Client: The target is a putative pre-16S rRNA nuclease from the Parcubacteria group: MTDVKILAIDFGQKNIGLAVSNQNETIAFPHSVLTNDRQLLRNLEKIVSTEGVEKIVLGESLYKKNTKNNEQLIQFKQELTQRLNLPIDCEDELLTSEAIRAIKPQTKKHRHDLAAMLILEAYLKRKHN

The starting nanobody is: QVQLQESGGGLVQAGESLRLSCAASGGTRDILFTGWFRQAPGKEREFVASIMGLTGVTYAMDFVKGRFTISRDNSKNTLYLQMNSLKPEDTAVYYCAAIVLVEVGGKNKAAFYWGQGTQVTVSS

Where does it sit?

Consultant: Mainly against the target's helices spanning Glu98 to Arg126, plus the loop around Leu94 and the strand around Pro30. Numbering is sequential along each chain, with no antibody scheme. All structures and binding effects here are computed rather than measured.

Client: What does threonine in place of the binder's Glu103 do to binding?

Consultant: Predicted binding holds steady. Neither side chain at this CDR3 position keeps contact with the target, and the parent sequence, our best so far, stays.

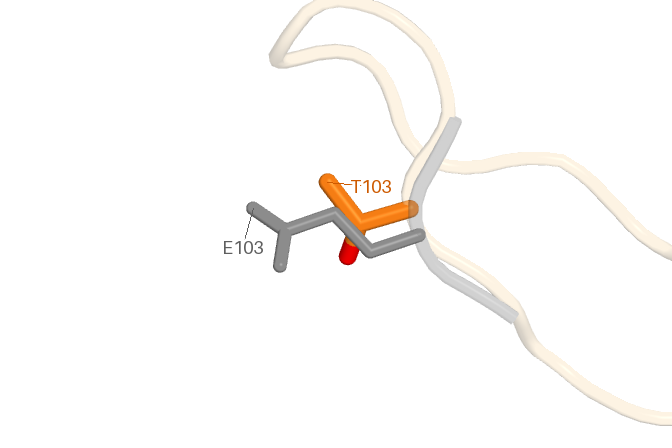
Threonine (orange) in place of Glu103 (gray), with no target residue (blue elsewhere) near enough to draw. Here and below, any dashes link polar atoms that lie close in one sampled model; the description keeps to bonds found in a majority of the models.

Client: With valine in place of Phe112, does the design bind more or less avidly?

Consultant: Far more avidly, the predictions say. Both CDR3 residues rest on the target's Glu98, Ala99 and Ala102, so the smaller one may simply fit that helix better. This becomes the parent sequence.

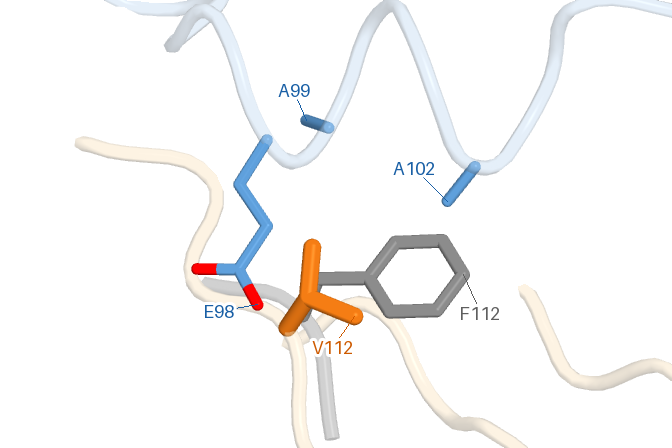
Valine in place of Phe112, beside target Glu98, Ala99 and Ala102.

Client: What do tryptophan in place of Ile99 and serine in place of Lys107 do to affinity?

Consultant: They sharply reduce predicted affinity. In CDR3, Ile99 touches target Ala99 and Leu118, and Lys107 touches target Glu93. The new design cannot be placed reliably, so crowding by tryptophan is only a guess, and neither replacement takes sole blame.

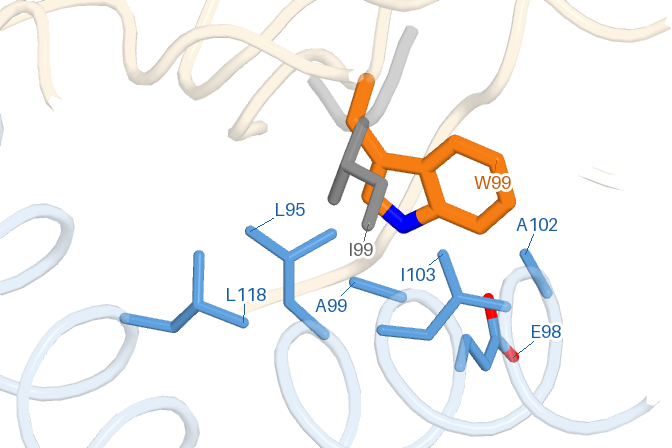
Tryptophan in place of Ile99, near target Ala99, Ala102 and Leu118.

Client: What does tyrosine in place of Lys109 do to binding?

Consultant: It greatly weakens modelled binding. This CDR3 lysine forms a salt bridge with target Glu93 and leans on Thr96. Tyrosine finds no lasting contact, suggesting the positive charge matters.

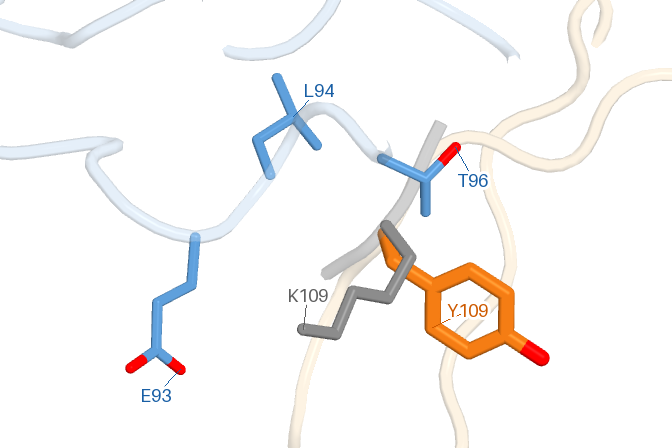
Tyrosine in place of Lys109, near target Glu93 and Thr96.

Client: Is binding tighter or looser with valine in place of Leu32?

Consultant: Looser, as computed. From CDR1, leucine reaches the target's Leu118, Glu121, Ala122 and Lys125. Valine keeps only the first, probably being too short to span the helix.

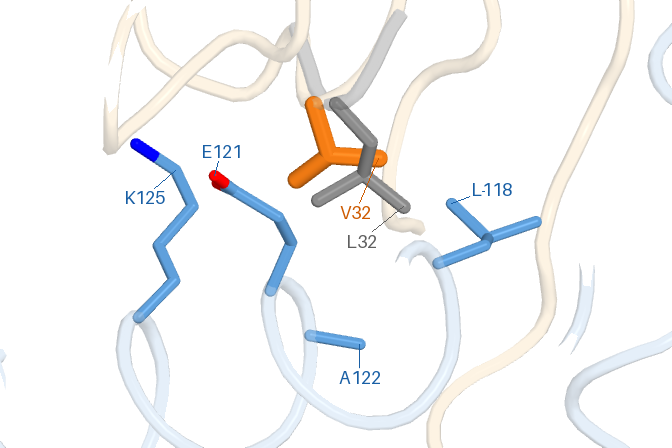
Valine in place of Leu32, near target Leu118, Glu121, Ala122 and Lys125.

Client: How does leucine in place of Ala110 affect affinity?

Consultant: It raises expected affinity. The CDR3 backbone keeps its hydrogen bonds to target Leu94 and Thr96, while the longer side chain reaches target Ala99 and Leu118, probably burying more nonpolar surface. Leu110 joins the parent sequence.

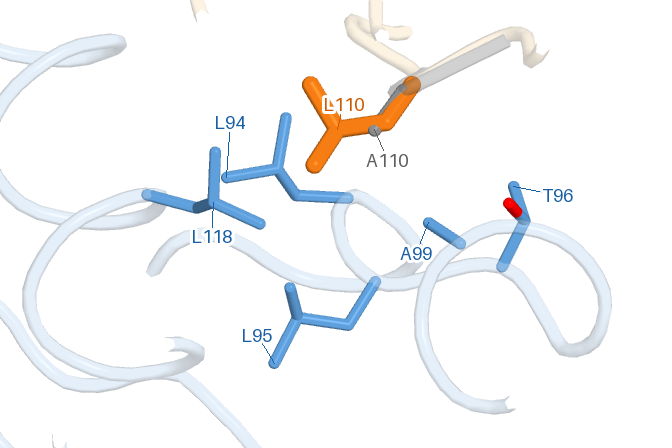
Leucine in place of Ala110, among target Leu94, Ala99 and Leu118.

Client: What do tyrosine in place of Val57 and proline in place of Asn108 do?

Consultant: They strengthen predicted binding, and both carry forward. Position 57 in CDR2 still meets target Pro30 and Met117, and position 108 in CDR3 still meets target Arg126. Tyrosine might cover more surface, or proline stiffen its loop, but the contacts neither explain nor apportion the gain.

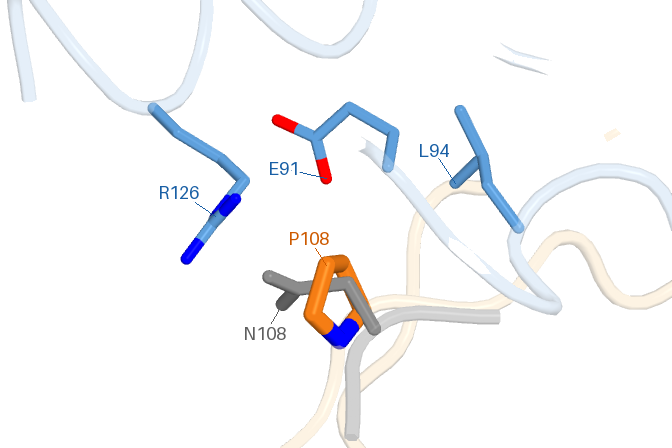
Proline in place of Asn108, near target Glu91, Leu94 and Arg126.

Client: With alanine back in place of Leu110, is binding more or less avid?

Consultant: Less avid, by prediction. The backbone hydrogen bonds survive, but the reach to target Ala99 and Leu118 disappears, supporting the idea that leucine's packing helps. Leucine stays.

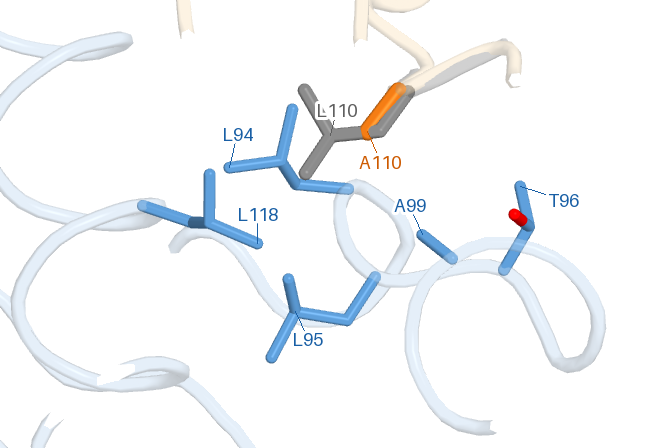
Alanine in place of Leu110, near target Leu94, Ala99 and Leu118.

Client: What does serine in place of Arg29 do to affinity?

Consultant: It leaves computed affinity about the same. This CDR1 position bonds to target Lys125 through its backbone, which serine also offers. The parent sequence keeps arginine.

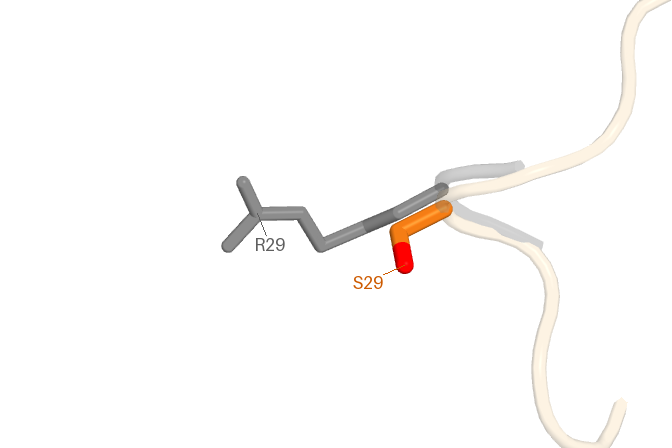
Serine in place of Arg29, with no target residue close enough to show.

Client: What does lysine in place of Met52 do to binding?

Consultant: It weakens predicted binding severely. This CDR2 methionine lies against target Met117, Leu118 and Glu121. Lysine retains only Met117, and the binder's Leu54 and Thr55 lose packing too. A charge seems poorly suited to this largely greasy patch, despite the nearby glutamate.

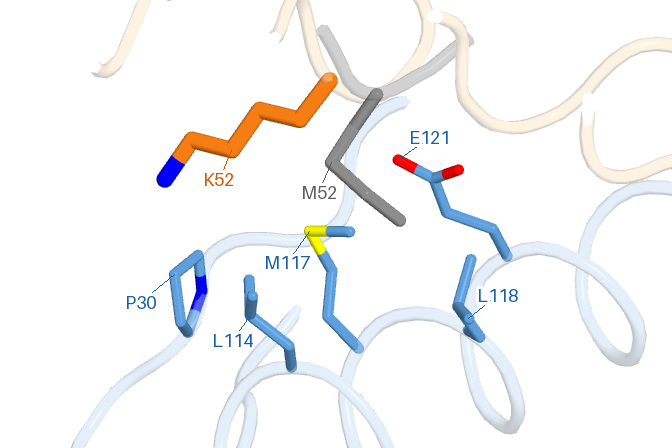
Lysine in place of Met52, near target Met117, Leu118 and Glu121.

Client: With proline in place of Leu54 and valine in place of Leu110, does the design hold more or less tightly?

Consultant: Far less tightly, as modelled. Proline, lacking an amide hydrogen, loses Leu54's backbone bond to target Glu121 and its packing against Leu124. Valine touches target Leu94 and Leu95 but misses Ala99 and Leu118. Either replacement, or both, could be responsible.

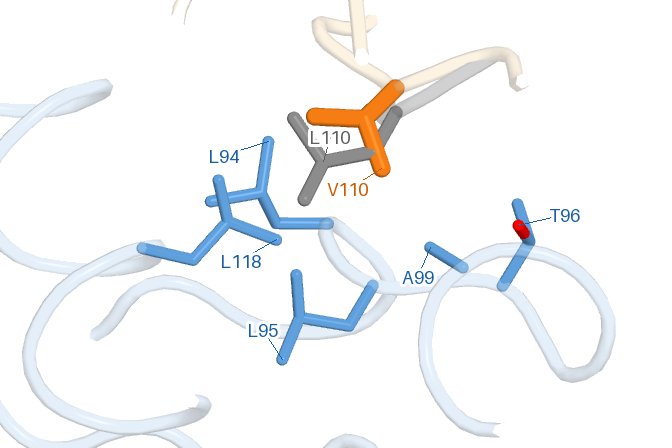
Valine in place of Leu110, near target Leu94, Leu95, Ala99 and Leu118.

Client: How does affinity respond to serine in place of both Arg29 and Thr55?

Consultant: Predicted affinity hardly moves. Ser29 keeps the backbone bond to target Lys125. In CDR2, Ser55 gives up contact with target Ile27 and Ala28 but adds a hydrogen bond to Glu121. Neither carries forward.

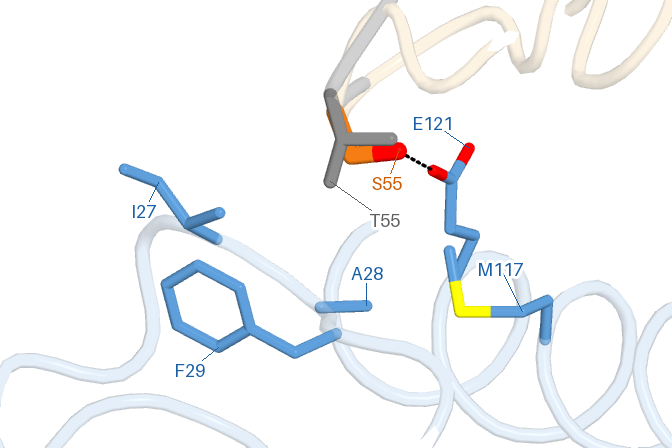
Serine in place of Thr55, near target Ile27, Ala28 and Glu121.

Client: What does serine in place of Thr55 do alone?

Consultant: Nothing notable; modelled binding holds steady. The same exchange occurs, so the extra hydrogen bond may offset losing threonine's methyl group. The parent sequence stands.

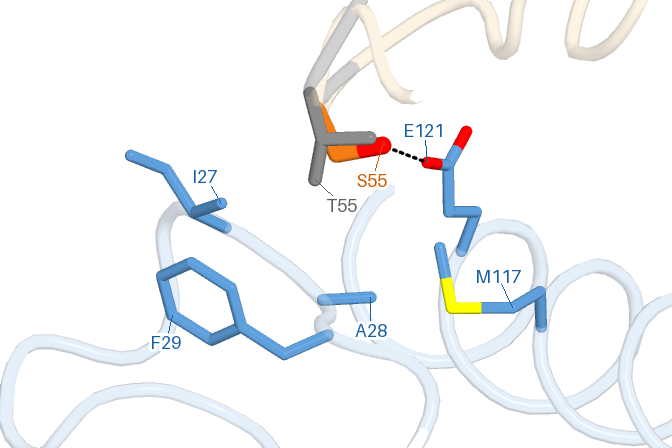
Serine in place of Thr55, with target Ile27, Ala28, Met117 and Glu121.

Client: Is binding more or less avid with serine in place of Gly53?

Consultant: Apparently neither, in the predictions, so glycine stays. Serine only grazes target Glu121, losing glycine's backbone bond, while the binder's Phe33 gains contact with target Leu118. That bond may be dispensable, or compensated.

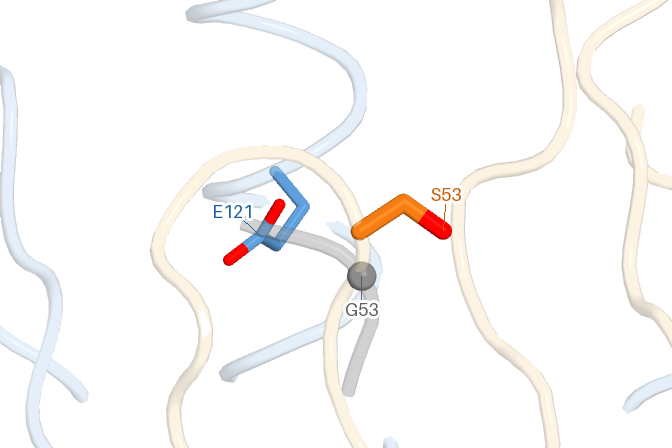
Serine in place of Gly53, beside target Glu121.

Client: What do alanine in place of Phe33 and arginine in place of Leu54 do to affinity?

Consultant: They reduce expected affinity. Alanine loses the CDR1 ring's contact with target Ile103. Arginine keeps the backbone bond to target Glu121 and adds a bond to Thr26's backbone, but forfeits leucine's packing against Glu121 and Leu124. Lost packing is a plausible cause, though the replacements cannot be separated.

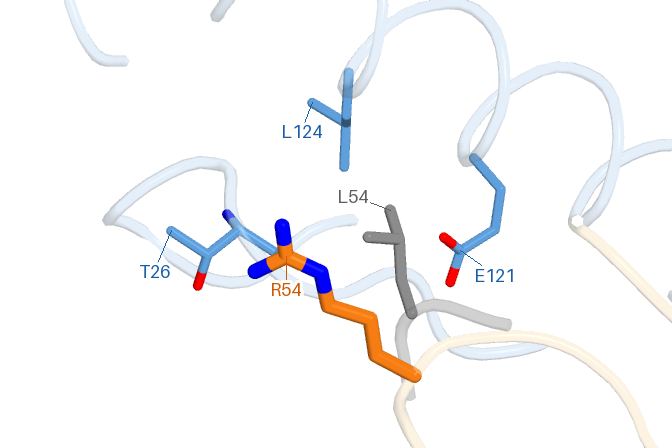
Arginine in place of Leu54, near target Thr26, Glu121 and Leu124.

Client: Which design is best overall?

Consultant: The one carrying Tyr57, Pro108, Leu110 and Val112. It is predicted to bind far better than the start, with a confidently modelled interface: QVQLQESGGGLVQAGESLRLSCAASGGTRDILFTGWFRQAPGKEREFVASIMGLTGYTYAMDFVKGRFTISRDNSKNTLYLQMNSLKPEDTAVYYCAAIVLVEVGGKPKLAVYWGQGTQVTVSS

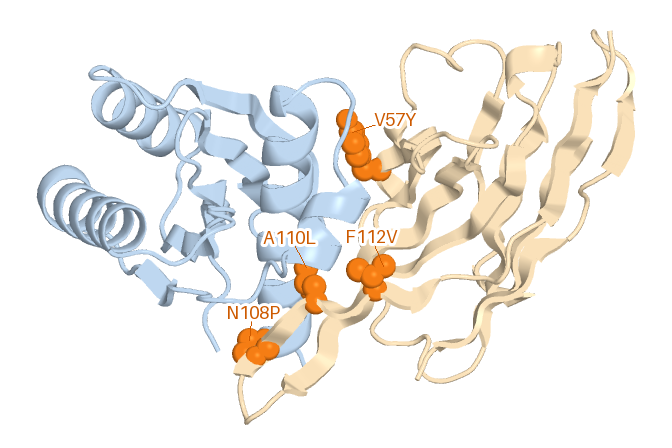
The final complex, with the target pale blue, the binder pale orange and replaced side chains as orange spheres.

Client: What does this target want from a binder?

Consultant: The predictions favor well-sized nonpolar side chains. In CDR3, that means compact valine at 112, longer leucine at 110 reaching target Ala99 and Leu118, and alongside them Lys109 pairing with target Glu93. Around target Glu121, they favor the binder's Leu32, Met52 and, less certainly, Leu54, with CDR2 backbone hydrogen bonds to that glutamate. Tyr57 and Pro108 are favored as a pair, while binder positions 29, 53, 55 and 103 tolerate the small polar replacements tried.

They disfavor lysine at 52, tyrosine at 109, and shortening 32 or 110. Tryptophan at 99, serine at 107, alanine at 33 and proline or arginine at 54 are suspect, but only from paired replacements.